# Side chains at the interface of a minibinder and a RelE/ParE toxin

The surface covered by the binder combined a strand, a neighbouring helical stretch and the C-terminal tail of a bacterial type II toxin-antitoxin system RelE/ParE family toxin. It offered both nonpolar side chains and positive charges.

Target sequence: MADRRPNYKVLPLPIVQKWATKKLSTAQLREGIKLVRQLRFYPAVPDLKIERCGDGLKIDIEHSSIGQQGWLRAVFCVDEKSKTIYVVHLFWKKTNAILVADRVLADQRISALKHALTRGQKPWR

Starting 65-residue minibinder: MNELFEFLMAFFEEMADNYSEEDVEDYFRVFFAFIDSDDPDRKRFLRRLFHRFLREVRKKFSEKE

The predicted pose of the binder on its target:
């Protein structure tokens, strides 16, 4: 009916992109692009289960073609000033609970990101 | 590595409508620094790949004018 307008830009931090290109197949990377497209419409993304994770938000990504390693988990945060969702951490889900190391790393990256944004700097450095 | 180039082009195409040429180039410069290598042959290959990628980015943005 009405065209959906995206609410946000979505940008994985370069270190997250490095992990993705190192660990994921071409098919898995293409599915990642589809996820990026869906997140542009946050919070109107009913097909994504989004939960709080420390200072950020997380989603679990089940993909049958990825199958052999199970689920990916992504942590992101939202910057309303720039209308940008930054993906700060991407990793294989080992348990339902997030590991302390993964939460600490994500929170450290969110803190650094917010500091850079407060100073008007590009946050991918 | 042909697969890396193809993925980067596909991801760039998802970015291009939302970011300036300067921001795209800066983002990918940081990315290529993260994947850099101590191996001389791989380092040379990655530099050539990055340069080729930037030429395509610049060409794409010039076509928008």
């Amino acid at each position: 009916m009405a065209d959906r307008r995206p609410n946000y830009k979505v940008l994985p931090l370069p270190i997250v992109q490095k992990w993705a290109t190192k660990k994921l197949s071409t098919a898995q990377l293409r599915e990642g692009i589809k996820l990026v497209r869906q997140l542009r419409f946050y919070p109107a993304v009913p097909d994504l289960k989004i939960e709080r994770c420390g200072d950020g938000l997380k989603i679990d990504i089940e993909h049958s073609s990825i199958g052999q390693q199970g689920w990916l988990r992504a942590v992101f945060c939202v910057d309303e000033k720039s209308k940008t969702i930054y993906v700060v951490h991407l990793f294989w889900k080992k348990t339902n609970a997030i590991l302390v190391a993964d939460r600490v790393l994500a929170d450290q990256r969110i803190s650094a990101l917010k500091h850079a944004l407060t100073r008007g700097q590009k946050p991918w450095r | 590595m042909n697969e890396l180039f193809e993925f980067l082009m596909a991801f760039f195409e998802e970015m291009a409508d939302n970011y300036s040429e300067e921001d795209v180039e800066d983002y990918f410069r940081v990315f290529f620094a993260f994947i850099d290598s101590d191996d001389p042959d791989r380092k040379r290959f990655l530099r050539r790949l990055f340069h080729r990628f930037l030429r395509e980015v610049r060409k794409k943005f010039s076509e928008k004018e």

The binder's first two helices and their connecting loop faced the target. All structures and outcomes here were computed, not measured. Each mutant was compared with the parent sequence, meaning the best design up to that point, and every mutation was in the binder.

## 1. p.Leu8Asn

The p.Leu8Asn mutant came out far behind in the prediction. Leu8, in helix 1, had no steady target contact, yet the mutant could not be placed confidently. Asparagine is polar and a poor helix former, so it may have unsettled the binder's own fold.

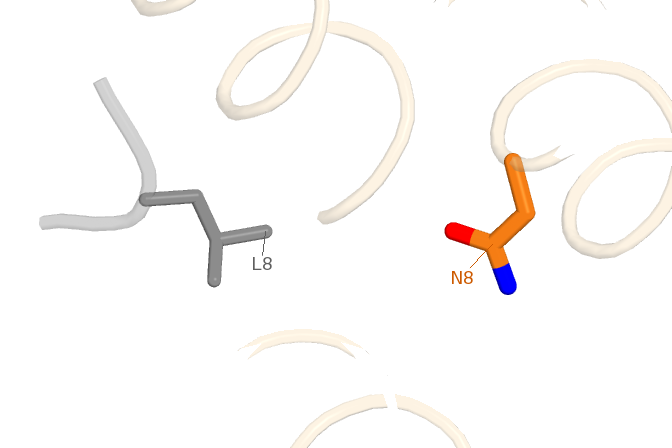
p.Leu8Asn overlaid on the parent pose, old side chain gray and new orange, with no target residue (blue in the close-ups) near enough to draw. In every panel, a dashed line is a polar contact in that particular model; a bond that most other predictions lack is treated as absent in the text.

## 2. p.Met15Leu

With p.Met15Leu, the design came out behind in the prediction. Met15 of helix 1 had packed against target Leu11, whereas the mutant had no reliable pose. Leucine is also nonpolar, but its shorter, branched shape perhaps fitted less well.

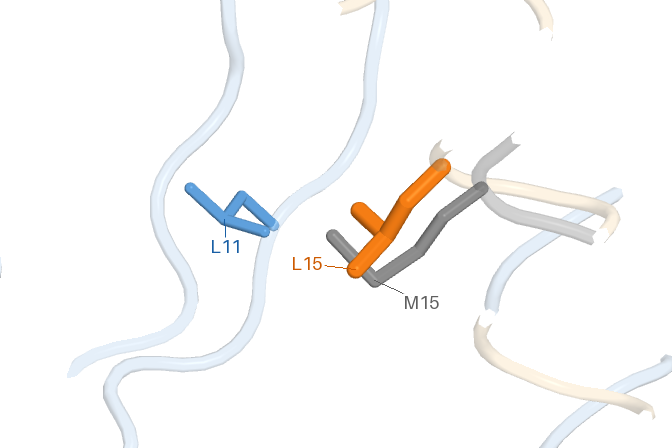
p.Met15Leu beside target Leu11.

## 3. p.Ala10Tyr

The prediction put p.Ala10Tyr about level with the parent sequence, which was retained. In helix 1, alanine had only grazed target Ile33, and tyrosine packed against it. Binder Tyr27 gained a hydrogen bond to target Gln17, but binder Glu14 lost Ile33 and binder Phe34 lost its backbone hydrogen bond to target Lys18. Gains and losses possibly cancelled.

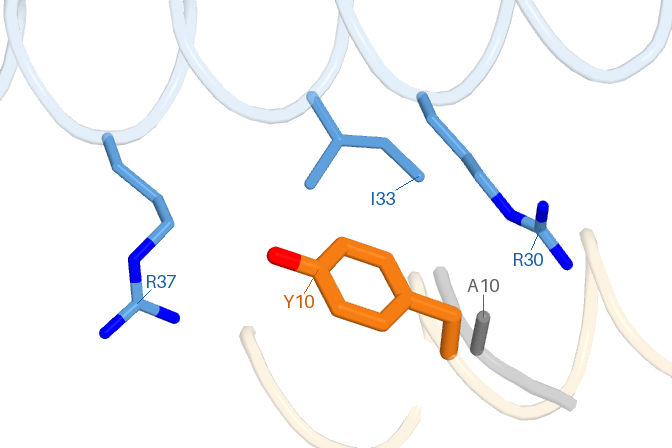
p.Ala10Tyr with target Arg30, Ile33 and Arg37.

## 4. p.Val30Asn

The p.Val30Asn mutant fell behind in the prediction. Valine in helix 2 had rested against target Pro14 and Trp124, but asparagine left the pose uncertain. A polar amide probably suited those rings poorly.

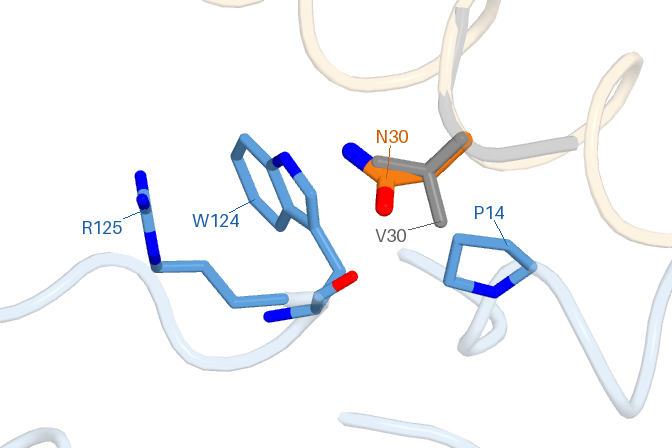
p.Val30Asn with target Pro14, Trp124 and Arg125.

## 5. p.Phe11Leu

For p.Phe11Leu, the predicted result was behind the parent sequence. The helix 1 phenylalanine had packed against target Pro12 and Gln17, and no dependable arrangement emerged without it. Leucine kept the nonpolar character but may have lacked the necessary broad, flat face.

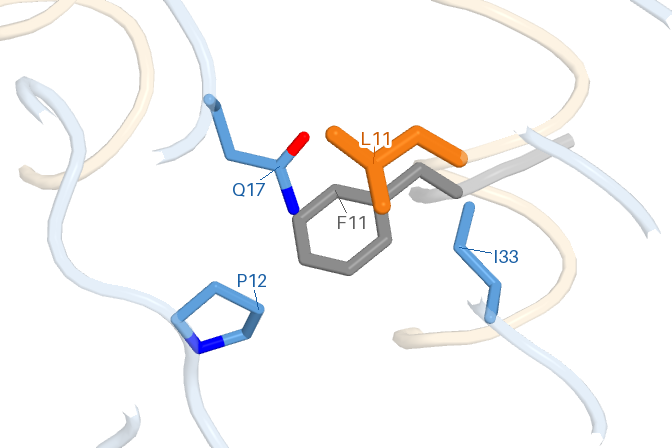
p.Phe11Leu with target Pro12, Gln17 and Ile33.

## 6. p.Phe7Val

The p.Phe7Val mutant came out behind in the prediction. From helix 1, Phe7 had reached target Gln17, Thr21, Leu29 and Ile33. Valine, which gave no trustworthy pose, was probably too short to reach this patch.

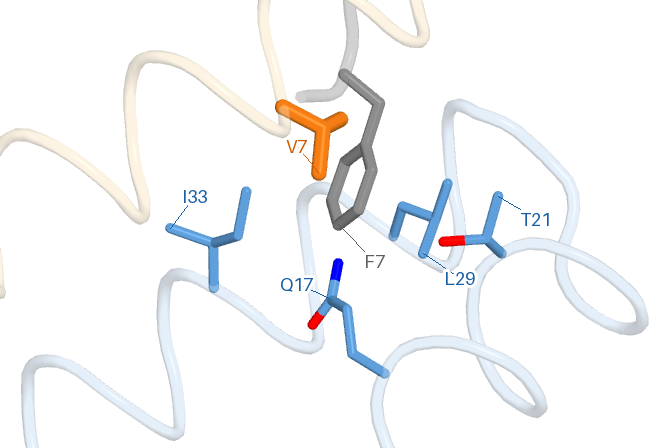
p.Phe7Val with target Gln17, Thr21, Leu29 and Ile33.

## 7. p.Asn18Gly

In the prediction, p.Asn18Gly came out roughly even, so the parent sequence stayed. The loop asparagine had packed against target Lys9, which glycine hardly reached. Other contacts shifted, with binder Tyr19, for example, meeting target Trp124. The asparagine side chain seemed dispensable.

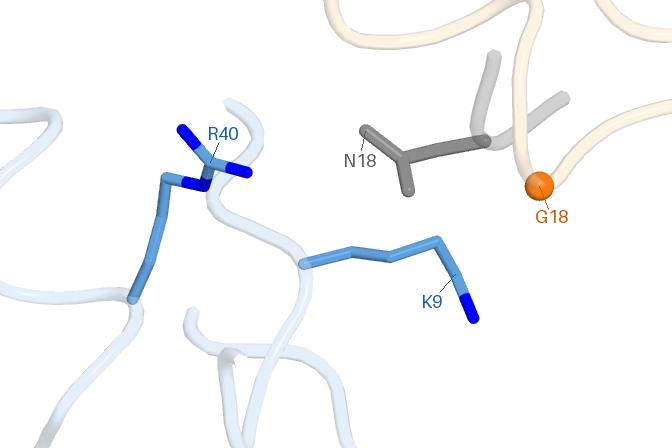
p.Asn18Gly with target Lys9 and Arg40.

## 8. p.Tyr19Phe

The p.Tyr19Phe mutant came out ahead in the prediction and became the parent sequence. Both rings packed from the loop against target Lys9 and Leu11, so the contacts alone did not explain the gain. Removing the hydroxyl may have avoided burying a polar group without a partner.

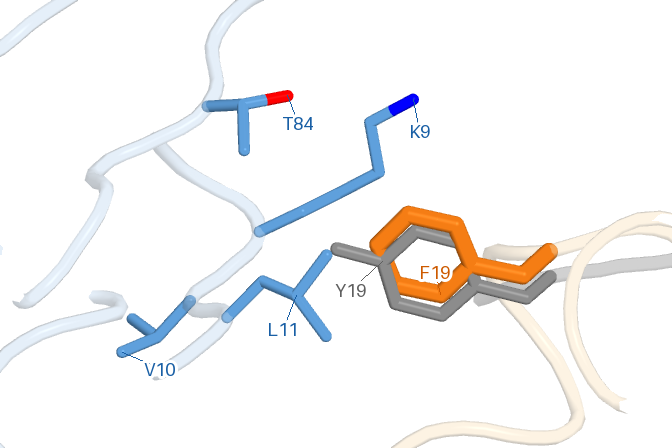
p.Tyr19Phe with target Lys9, Val10, Leu11 and Thr84.

## 9. p.Phe7Lys

The prediction placed p.Phe7Lys ahead, and it was carried forward. Lysine gave up the ring's contacts with target Gln17 and Ile33, kept Thr21 and Leu29, and added Ser25 and Thr26. It also hydrogen-bonded to the backbone of target Thr21 and Leu24. Binder Glu3 gained a hydrogen bond to the target Thr26 backbone, while binder Leu4 left Thr21.

Unlike valine, lysine could plausibly both pack along its length and reach carbonyl oxygens at the end of a target helix.

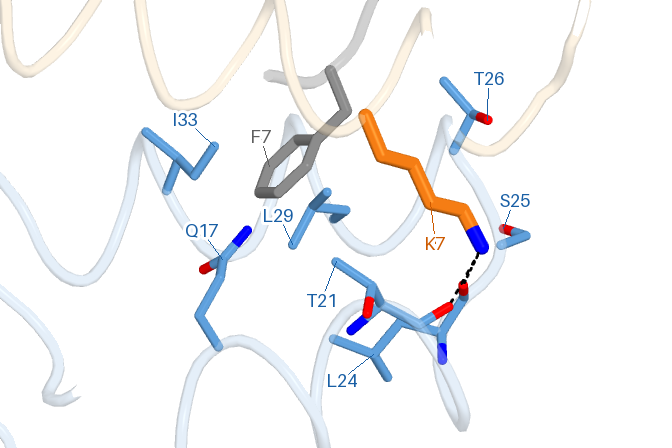
p.Phe7Lys with target Gln17, Thr21, Leu24, Ser25, Thr26, Leu29 and Ile33.

## 10. p.Val30Ala

With p.Val30Ala, the design came out behind in the prediction. Alanine still touched target Trp124 but lost Pro14. Binder Phe31 also left target Thr21, and binder Glu3 lost its hydrogen bond. Together with the asparagine mutant, this suggested that the position needed nonpolar bulk.

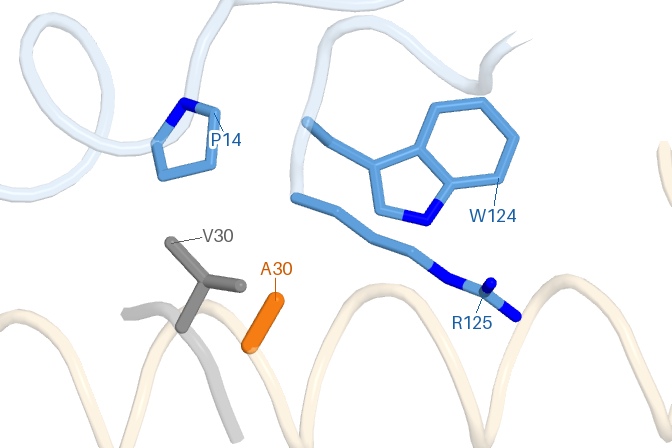
p.Val30Ala with target Pro14, Trp124 and Arg125.

## 11. p.Asp23Ile

The p.Asp23Ile mutant ended far behind in the prediction. Isoleucine preserved this helix 2 position's packing against target Trp124 but could not keep the salt bridge to Lys122. Binder Asp26 switched from target Arg125 to Lys122, and binder Glu3 lost its hydrogen bond. One acid apparently could not serve the basic tail as well as two.

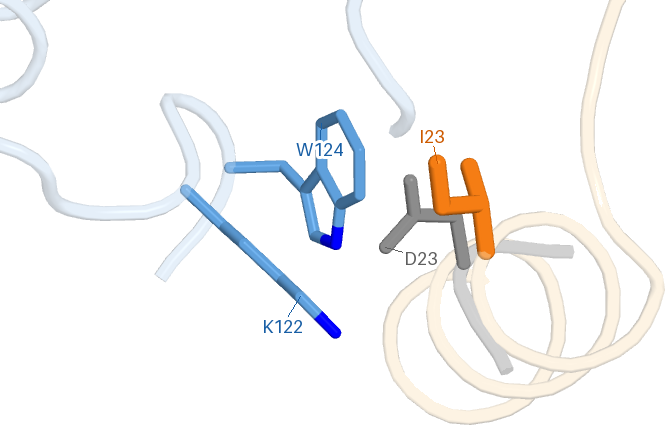
p.Asp23Ile with target Lys122 and Trp124.

## 12. p.Phe11Tyr

For p.Phe11Tyr, the predicted outcome was far behind. Phenylalanine had nestled against target Leu11, Pro12 and Gln17, while tyrosine yielded no confident placement. The added hydroxyl may have been crowded or buried without a partner.

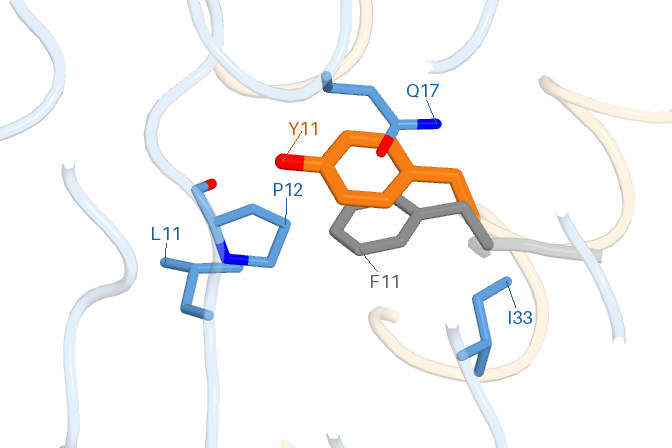
p.Phe11Tyr overlaid on the parent pose, with target Leu11, Pro12, Gln17 and Ile33.

## 13. p.Glu13Gln

The p.Glu13Gln mutant came out far behind in the prediction. Glu13 of helix 1 had only brushed target Arg30, too little contact to explain why the pose became unreliable. Its negative charge might have helped at longer range.

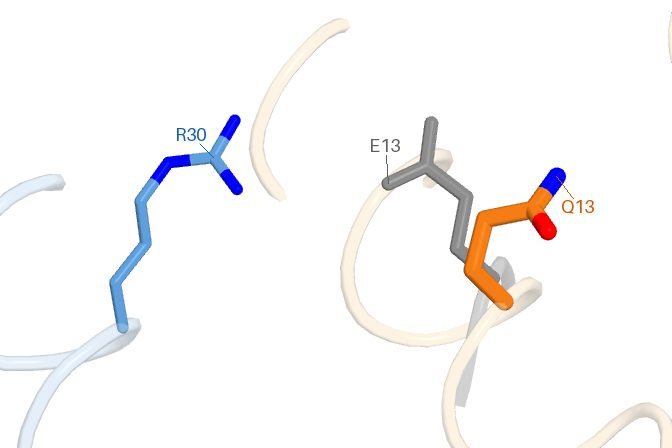
p.Glu13Gln overlaid on the parent pose, with target Arg30.

## 14. p.Ala10Leu

In the prediction, p.Ala10Leu came out ahead, making it the new parent sequence. Alanine by then packed against target Arg30, and leucine added Leu29, although binder Lys7 and Glu14 lost packing against target Thr26 and Arg37, respectively. Leucine perhaps filled this space better than alanine or tyrosine, though tyrosine had been tried in an earlier parent.

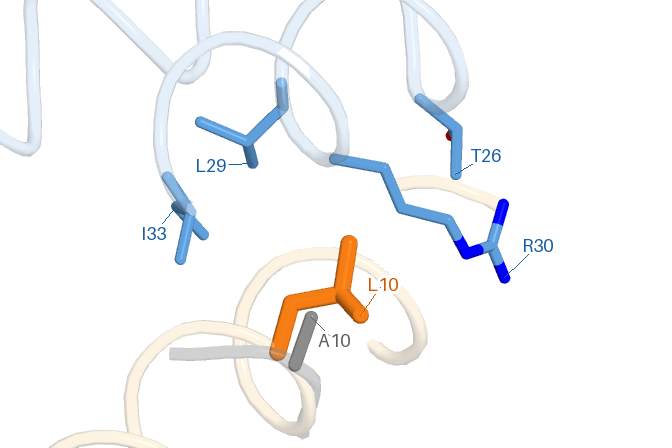
p.Ala10Leu with target Thr26, Leu29, Arg30 and Ile33.

## 15. p.Met15Gln

The prediction left p.Met15Gln far behind. Methionine's packing against target Leu11 disappeared, and glutamine made no lasting contact. Since leucine had also trailed, both methionine's flexible reach and its nonpolar character probably mattered.

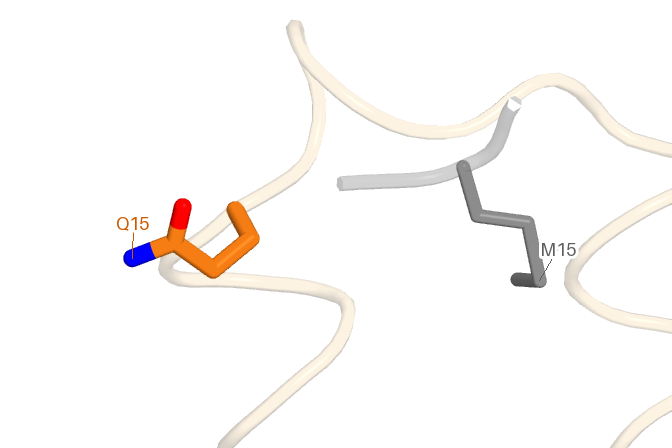
p.Met15Gln with the earlier binder overlaid on the new pose and no target residue near enough to draw.

## 16. p.Phe31Val

The p.Phe31Val mutant came out behind in the prediction. The helix 2 ring had covered target Gln17, Lys18 and Thr21, whereas valine touched Pro14 and Gln17. Binder Phe34 picked up packing against Lys18, but binder Leu10, Tyr27 and Val30 lost target Leu29, Leu13 and Trp124, respectively. The smaller side chain seemingly loosened the surrounding fit.

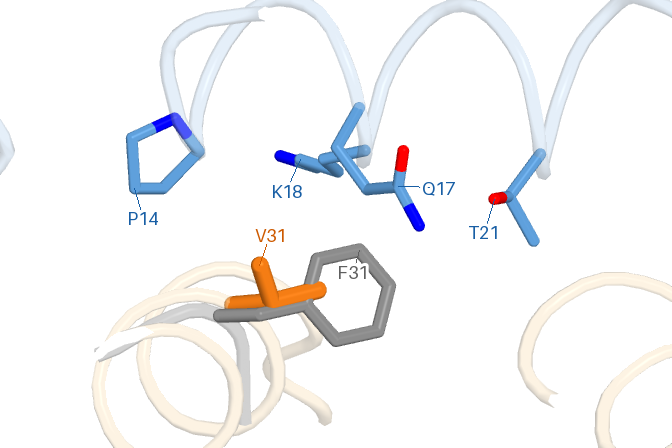
p.Phe31Val with target Pro14, Gln17, Lys18 and Thr21.

## 17. p.Phe11Asn

With p.Phe11Asn, the design fell far behind in the prediction. Phenylalanine had contacted target Pro12, Gln17 and Leu29, and asparagine left the placement in doubt. Like leucine and tyrosine, it probably could not substitute for a fully nonpolar ring.

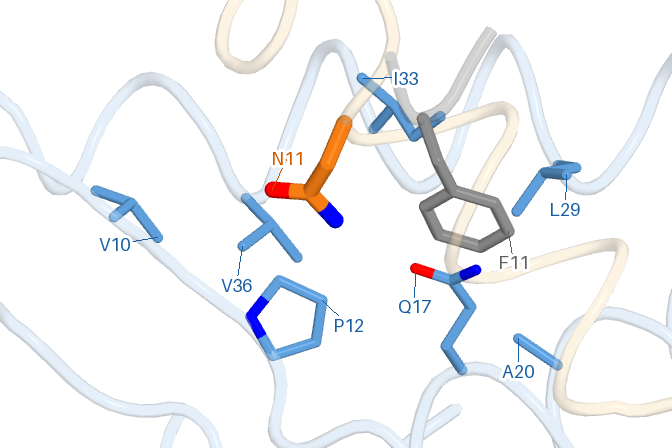
p.Phe11Asn overlaid on the parent pose, with target residues including Pro12, Gln17 and Leu29.

## 18. p.Asp26Trp

The p.Asp26Trp mutant came out far behind in the prediction. This helix 2 aspartate had formed a hydrogen bond with target Trp124 and a salt bridge with Arg125. Tryptophan gave no reliable pose, plausibly because it removed the charge and added considerable bulk.

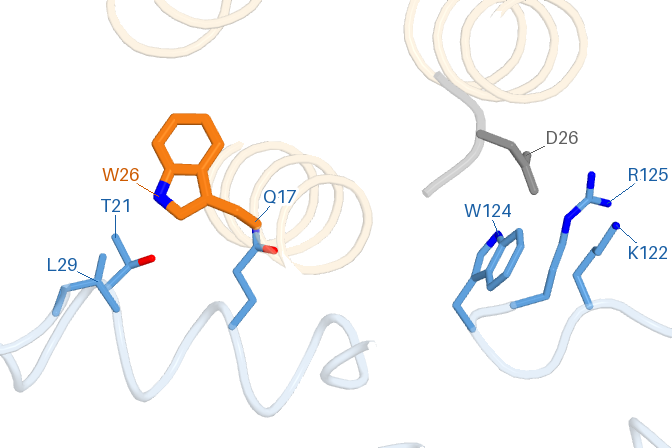
p.Asp26Trp overlaid on the parent pose, with target residues including Lys122, Trp124 and Arg125.

## 19. p.Phe19Trp

The prediction put p.Phe19Trp far behind. Tryptophan still packed against target Lys9 and Leu11, but the binder shifted. Its Lys7 regained target Thr26, while its Asp26 lost the salt bridge to target Arg125. The larger ring may have levered the binder out of position.

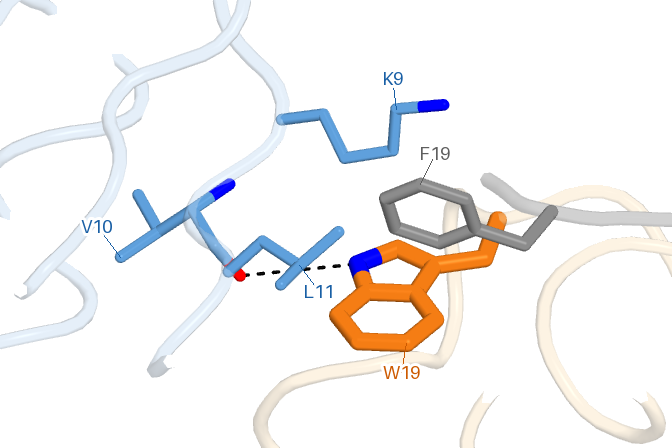
p.Phe19Trp with target Lys9, Val10 and Leu11.

## What the predictions favored

The best design, p.Phe7Lys + p.Ala10Leu + p.Tyr19Phe, came out far ahead of the starting design in the prediction, with a confidently modelled interface.

Final sequence: MNELFEKLMLFFEEMADNFSEEDVEDYFRVFFAFIDSDDPDRKRFLRRLFHRFLREVRKKFSEKE

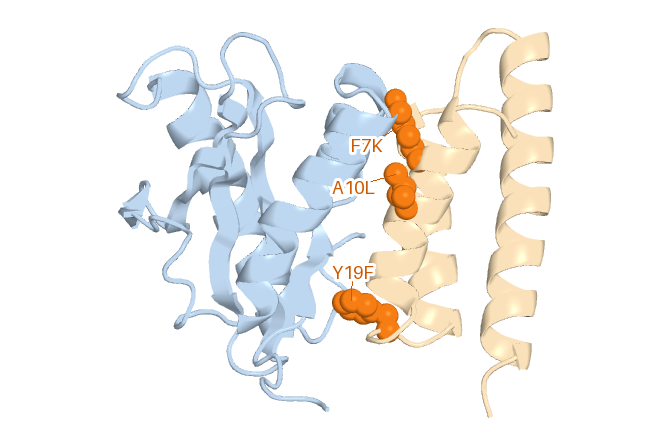
The final complex, target pale blue and binder pale orange, with the changed side chains as orange spheres.

The predictions favored a closely fitted nonpolar centre: binder Phe11 against target Pro12, Gln17 and Leu29, Met15 and Phe19 against target Leu11, Val30 against target Pro14 and Trp124, and Phe31 against target Gln17, Lys18 and Thr21. Binder Leu10 extended the packing to target Leu29 and Arg30. Binder Tyr27 and Phe34 also packed and hydrogen-bonded here, but were never varied.

At the edges, the predictions favored a long hydrogen-bond donor, binder Lys7, for the target backbone at Thr21 and Leu24, and the acids Asp23 and Asp26 for target Lys122 and Arg125. Binder Glu6 and Glu14, both untested, paired with target Arg30 and Arg37.

The changes to avoid, by these predictions, were shrinking the central side chains or making them polar, enlarging the ring at binder position 19, and removing the acids facing the tail. Binder Leu8 and Glu13 were also best kept, despite having little or no direct target contact.